Engineer: The target is a Succinimonas protein containing a PD-(D/E)XK nuclease domain, and we may have just one domain of it.

Target: PVPEKSPEDAEAAREFEEFVKSSIMPGAKDLNTLRGRADLVAINTNPRGPSYIFEFKYKRNAKSRDTTIMRVTKTLYERAVKQLNFYVTDDRLSKVPDLRRYVIMYVYGRFIIKEVLS

Starting nanobody: QVQLQESGGGLEQPGGSLRLSCATSGVDFSSSNIGWYRQAPGKQRELVATFTFIGLKNYADFVEGRFTISRDNAKNTVYLQMNGLRPEDTAVYYCHAKGYVLSTGRVANYWGQGTQVTVSS

Here is the predicted structure of the unmutated complex.
Amino acid sequence: PVPEKSPEDAEAAREFEEFVKSSIMPGAKDLNTLRGRADLVAINTNPRGPSYIFEFKYKRNAKSRDTTIMRVTKTLYERAVKQLNFYVTDDRLSKVPDLRRYVIMYVYGRFIIKEVLS
Amino acid sequence: QVQLQESGGGLEQPGGSLRLSCATSGVDFSSSNIGWYRQAPGKQRELVATFTFIGLKNYADFVEGRFTISRDNAKNTVYLQMNGLRPEDTAVYYCHAKGYVLSTGRVANYWGQGTQVTVSS
Repeated sequence: PVPEKSPEDAEAAREFEEFVKSSIMPGAKDLNTLRGRADLVAINTNPRGPSYIFEFKYKRNAKSRDTTIMRVTKTLYERAVKQLNFYVTDDRLSKVPDLRRYVIMYVYGRFIIKEVLS
Repeated sequence: QVQLQESGGGLEQPGGSLRLSCATSGVDFSSSNIGWYRQAPGKQRELVATFTFIGLKNYADFVEGRFTISRDNAKNTVYLQMNGLRPEDTAVYYCHAKGYVLSTGRVANYWGQGTQVTVSS
């Protein structure tokens, strides 16, 4: 992801991504990352514990014309959900008993976290 | 003005139990990881357990199923139930919060004052 116009927004997006990844991966004996098409997949080695799949979306600043944050967020969320629905058909993921799906968006300087239900 | 206040430490015998509490104020659990670290004399501070903003619980290997972290959102309090205590669990236990601050876009770390846990025969 390459933010335009603001180094502060780029740093914030990077710090948020690192915060999320470090909250899932380091020190978590029960979670192993799975390389694949999603931005982050963390599979719990304990079958009673939750596993996670994340998709990150970024839209930095509006360029020269204003596009509402609500419209952009909706578009990015819908795109991310379609990607997650496809990724979870992977044979390695279809057998995971408690796979929780999250979309994490950075839109116009705001971070939006949504769990994808059902 | 984040505040973390530990309590519940004390002296216990091997095999005994203690419950540590960390009362928080100014911490947003939806964007923060809250947990416990410990530091024995002459050693580096080490992770014991965390409760992440998405509900994941992580434990250090040495816990071996003896400790359980939990969170009471209504009381803004995080607990560490410590069972099967051993002398090597003797340490100052610190509450720690790591949060993403939406207004600044930065990660912030906060520490409590610590509570002493002593396990002796």

Where is the site?

Analyst: It spans a helical stretch and neighbouring strands, with the target's F19, I24 and F111 offering hydrophobic surface and its S23 and E11 polar partners. Numbering runs sequentially along each chain, without an antibody scheme. Every structure and binding change here is a computed prediction, not an observation.

Engineer: What about F to I at position 53, with V to R at 107?

Analyst: This candidate ranks lower, and its placement is uncertain. The binder's F53 in CDR2 and V107 in CDR3 both lie against the target's F19. Losing a ring and adding charge may each suit that nonpolar surface poorly.

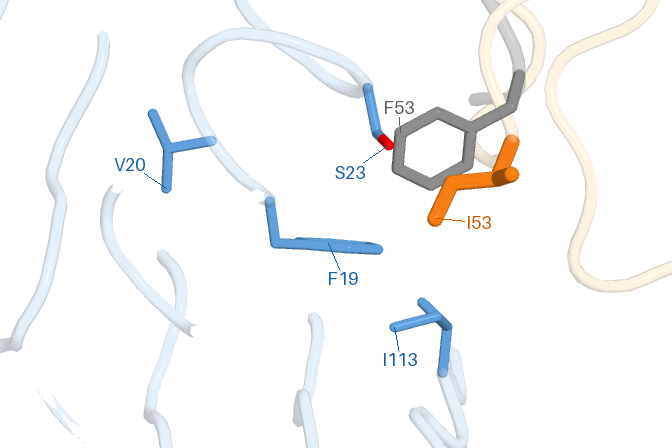
F to I at position 53 near target F19, V20, S23 and I113, with the old side chain gray, the new orange and target residues blue. Throughout, dashed lines are the polar contacts of just the one model drawn; the discussion ignores those that don't recur across predictions.

Engineer: And S to R at position 32, with F to S at 53?

Analyst: Predicted affinity is lower, with no reliable structure. The binder's S32 only grazes the target, but F53 covers target F19, V20 and I113, which serine is probably too small and polar to do.

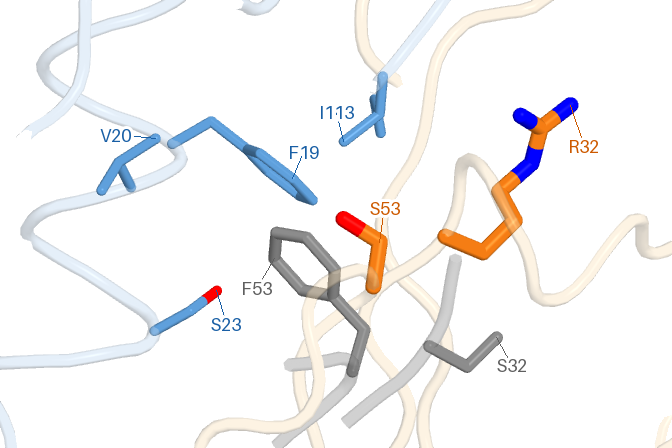
F to S at position 53 and S to R at 32, near target F19, V20 and I113.

Engineer: Next come N to Y at position 33, I to V at 54, L to I at 56 and G to W at 105.

Analyst: They rank lower, without a dependable pose. The binder's N33 hydrogen-bonds to target S23, while its I54 and L56 meet target I24. Tyrosine could break that bond and valine cover less, but these effects can't be separated.

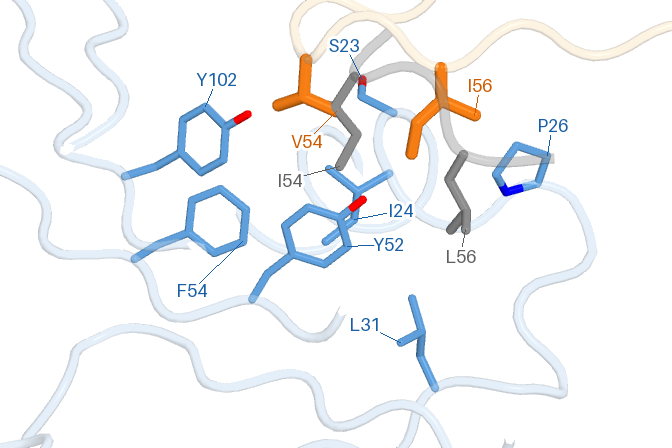
I to V at position 54 and L to I at 56, near target I24, Y52 and F54.

Engineer: How about S to F at position 31, K to N at 98, G to P at 99 and G to I at 105?

Analyst: Again predicted affinity is lower, and the arrangement is unresolved. Of these binder residues, only K98 rests substantially against the target, at F19. Asparagine is shorter, and replacing both glycines may restrict CDR3's shape.

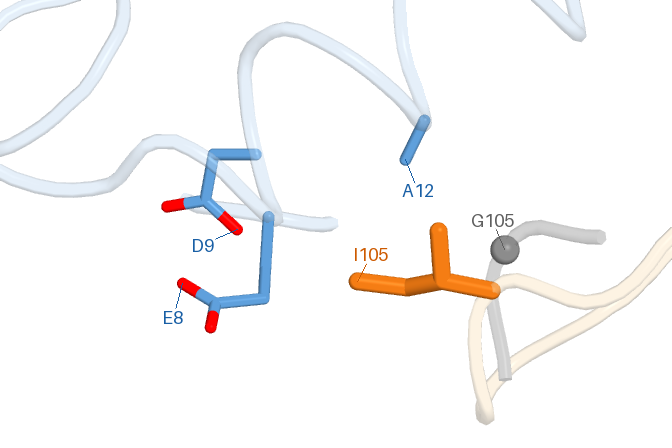
G to I at position 105, overlaid on the parent's pose near target E8, D9 and A12.

Engineer: Now take S to Y at position 31, L to I at 56, Y to L at 100 and V to I at 107.

Analyst: This candidate ranks higher and becomes the parent sequence. The nanobody shifts. Where serine hardly touched, its Y31 in CDR1 reaches target Y102 and I113 and hydrogen-bonds to the backbone of target E115. Binder I56 keeps target I24, trading Y52 for P26 and G27. Binder L100 retains only target F111, while binder I107 bridges target F19 and F111. The hydrophobic fit may be better, though no single mutation can claim the gain.

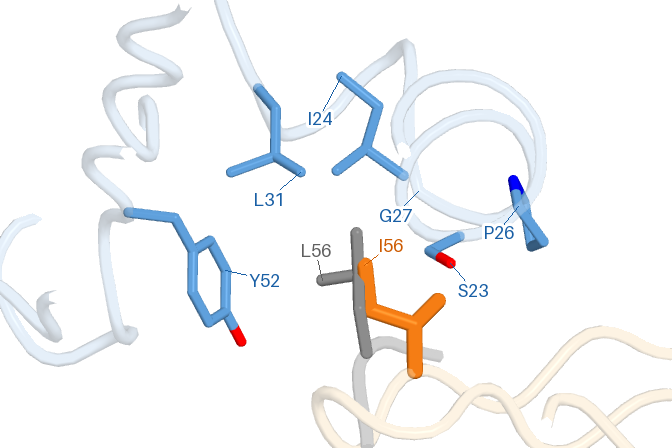
L to I at position 56, near target I24, P26, G27 and Y52.

Engineer: What follows from T to L at both positions 50 and 52?

Analyst: Much lower predicted affinity, and no trustworthy pose. The binder's T50 just brushes target P26, but its T52 hydrogen-bonds to the backbone of target S23. Leucine lacks the hydroxyl that probably makes this bond.

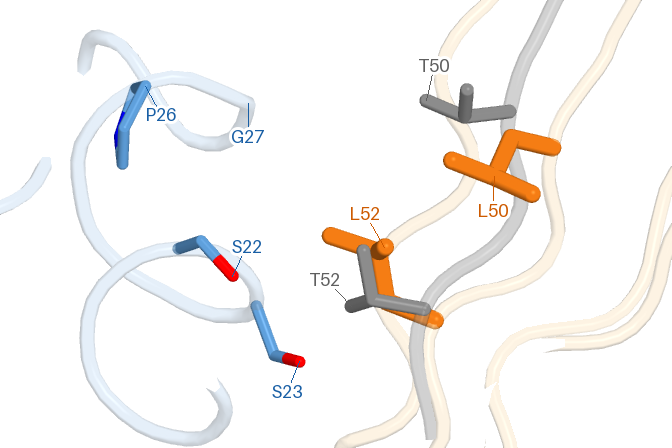
T to L at positions 50 and 52, near target S23 and P26.

Engineer: And Y to E at position 31, with G to D at 99?

Analyst: That ranks far lower, with uncertain placement. The binder gives up the ring that meets target Y102 and I113, and gains a carboxylate near target F19. Burying charge by these surfaces is likely costly.

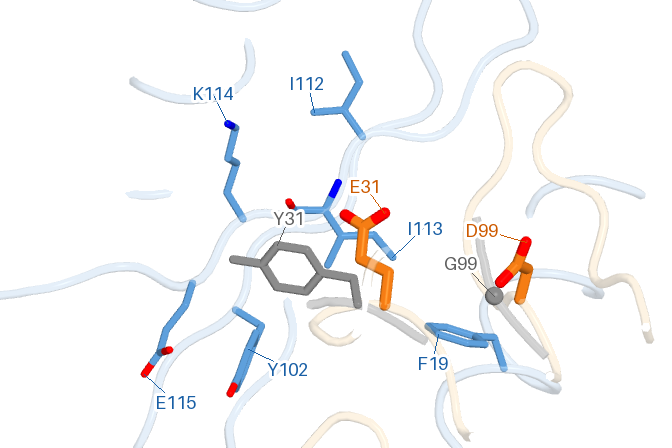
Y to E at position 31 and G to D at 99, overlaid on the parent's pose near target F19, Y102 and I113.

Engineer: Consider N to H at position 33, T to S at 52, F to W at 53 and I to R at 54.

Analyst: Predicted affinity is far lower, and no clear complex emerges. All four original binder residues touch target S23, so larger groups may crowd it. Arginine also brings charge where isoleucine meets target I24.

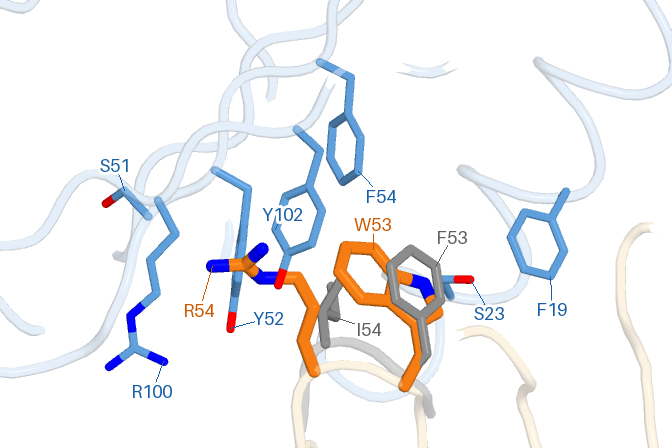
I to R at position 54 and F to W at 53, overlaid on the parent's pose near target F19, S23 and Y52.

Engineer: What about I to Y at position 54, L to Q at 102, R to M at 106 and I to V at 107?

Analyst: The candidate ranks much lower, its pose unsettled. Methionine cannot keep binder R106's salt bridge to target E15, and tyrosine may be too bulky beside target I24.

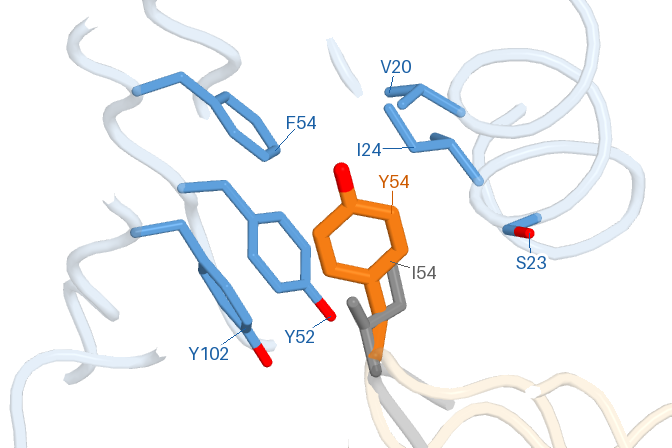
I to Y at position 54, near target S23, I24, Y52 and Y102.

Engineer: Suppose we take Y to A at position 31 and L to Y at 100.

Analyst: Predicted affinity is lower, and the nanobody shifts. Binder A31 touches target F111 but loses tyrosine's contacts and hydrogen bond. Binder Y100 adds target F19 and Y106 to F111, while binder T52 and I56 leave target P26. Broader contact at one position apparently doesn't offset losses elsewhere.

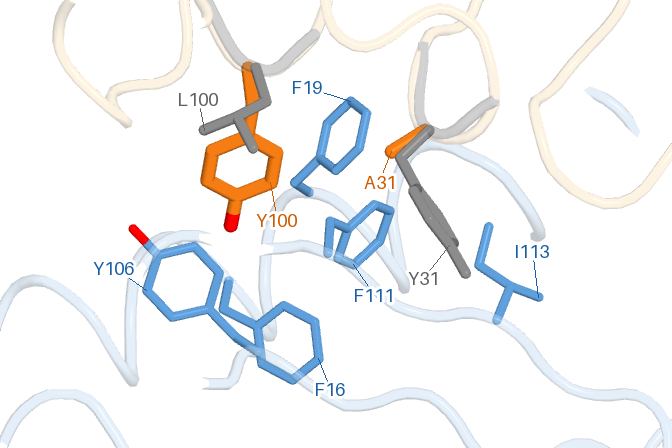
L to Y at position 100 and Y to A at 31, with the old binder overlaid on the new pose near target F19, Y106 and F111.

Engineer: Then Y to V at position 31, T to W at 52, S to Y at 103 and T to W at 104?

Analyst: It ranks far lower, with no firm placement. Binder positions 31 and 52 lose their hydroxyls. Binder S103 and T104 hydrogen-bond through their backbone to target R110, an arrangement that large rings might disturb.

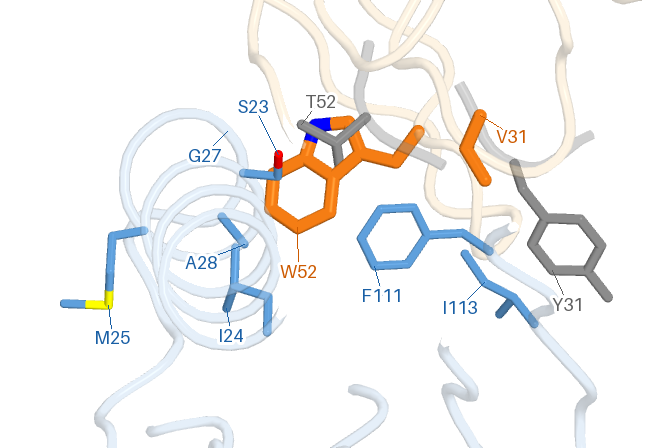
T to W at position 52 and Y to V at 31, near target S23, F111 and I113.

Engineer: How do L to E at position 100 and G to F at 105 fare?

Analyst: Predicted affinity is much lower, and the geometry doubtful. Glutamate replaces a nonpolar partner of target F111. Binder G105 makes a backbone-to-backbone hydrogen bond with that same residue, possibly leaving no room for a ring.

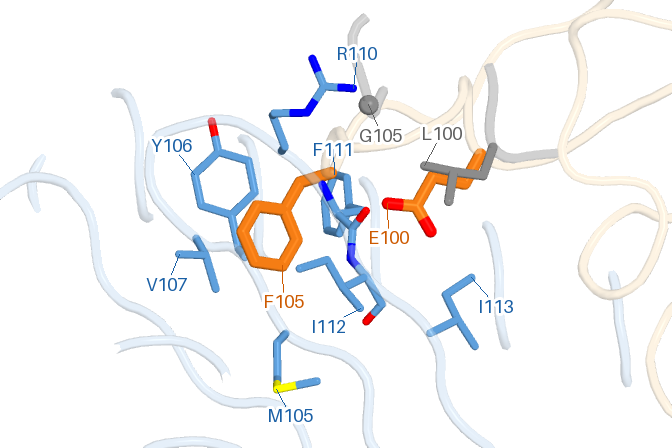
G to F at position 105 and L to E at 100, overlaid on the parent's pose near target Y106, R110 and F111.

Engineer: And N to K at position 33, L to A at 102, R to H at 106 and I to V at 107?

Analyst: These rank much lower, without a credible pose. Lysine may spoil the hydrogen bond to target S23. Histidine, shorter than arginine and mostly neutral, probably loses the salt bridge to target E15.

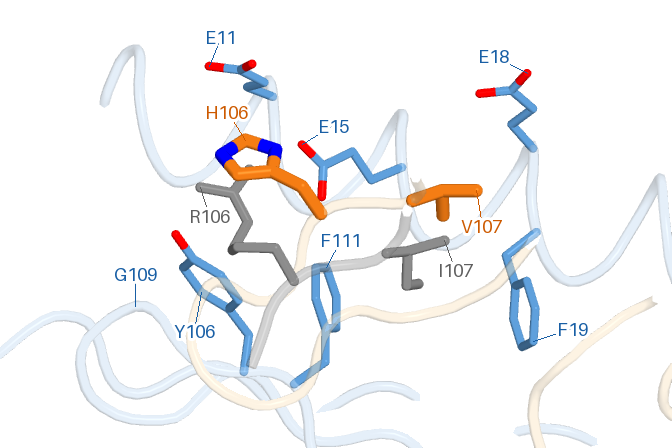
I to V at position 107 and R to H at 106, overlaid on the parent's pose near target E15, F19 and F111.

Engineer: What about G to T at position 99, with N to H at 109?

Analyst: Predicted affinity is far higher, making this the parent sequence. Their own contacts don't explain it: binder position 99 still only skims target F19, and 109 has no steady partner. They may act through CDR3's shape. The pose shifts, bringing binder F53 onto target F111 and I113, while binder Y31 exchanges its earlier contacts for target F111.

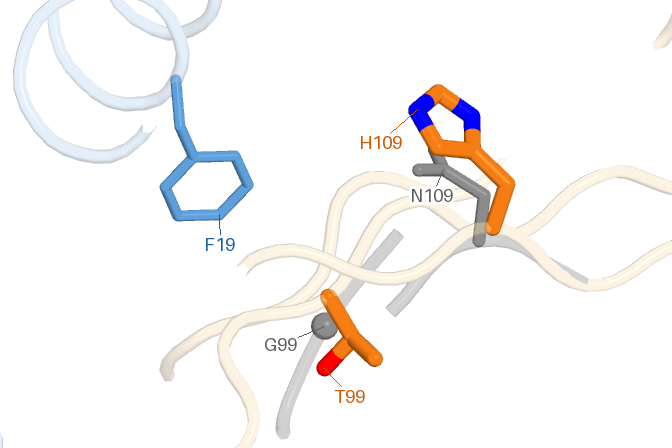
G to T at position 99 and N to H at 109, with the old binder overlaid on the new pose near target F19.

Engineer: And L to V at position 102, with S to L at 103?

Analyst: This ranks far lower. Binder L102 touches target G109 and hydrogen-bonds through its backbone to target Y106; valine instead meets target R110. Binder L103 makes little contact, like the serine before it. Despite some new packing, binder T52 and T104 lose their hydrogen bonds to target S23 and R60, suggesting the loops sit less well.

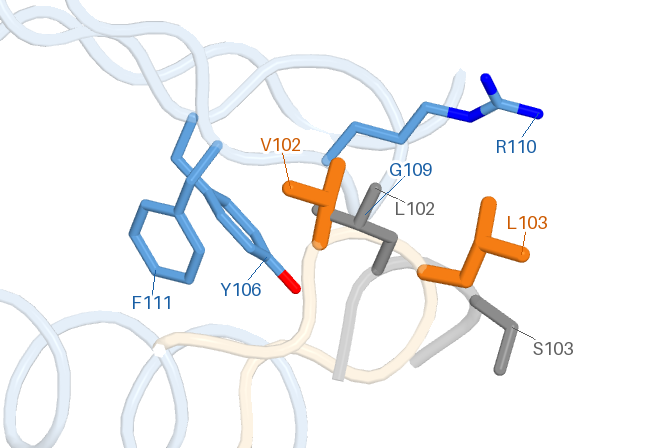
L to V at position 102 and S to L at 103, near target Y106, G109 and R110.

Engineer: What of K to A at position 98, with L to I at 102?

Analyst: Much lower predicted affinity results, with no convincing pose. Alanine removes the long chain lying against target F19. Isoleucine, like valine, branches near the backbone and might distort CDR3, though neither is tested alone.

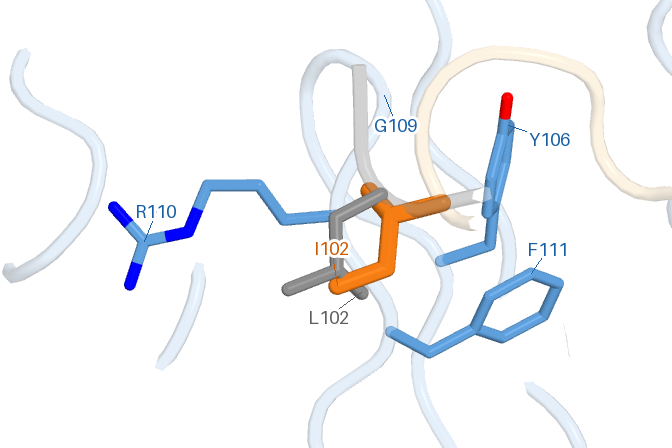
L to I at position 102, near target Y106, G109 and R110.

Engineer: Which design is best overall?

Analyst: The one carrying Y31, I56, T99, L100, I107 and H109. It ranks far higher than the start, with moderate confidence in its predicted interface.

Final sequence: QVQLQESGGGLEQPGGSLRLSCATSGVDFSYSNIGWYRQAPGKQRELVATFTFIGIKNYADFVEGRFTISRDNAKNTVYLQMNGLRPEDTAVYYCHAKTLVLSTGRIAHYWGQGTQVTVSS

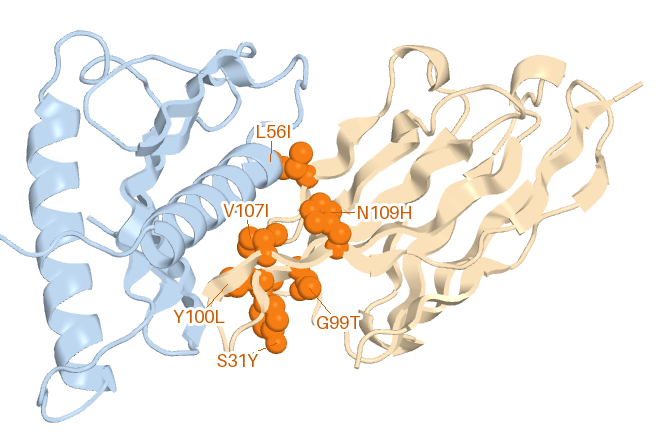
The final complex, with the target pale blue, the binder pale orange and side chains differing from the start as orange spheres.

Engineer: So what does this target want?

Analyst: The predictions favor hydrophobic cover for the target's F19 and F111, supplied by binder Y31, F53, L100, I107 and the nonpolar stem of K98. Binder I54 and I56 provide aliphatic contact around target I24. Small polar residues, binder N33 and T52, hydrogen-bond to target S23, and binder R106 supplies positive charge for target E8 and E15.

They also favor binder T99 with H109, and a CDR3 whose L102, T104 and G105 make backbone hydrogen bonds to target Y58, R60 and Y106. Since the mutations come in groups, the cautions are inferences: avoid charge on the hydrophobic patch, bulk at binder positions 52 and 105, and replacing its F53 or L102.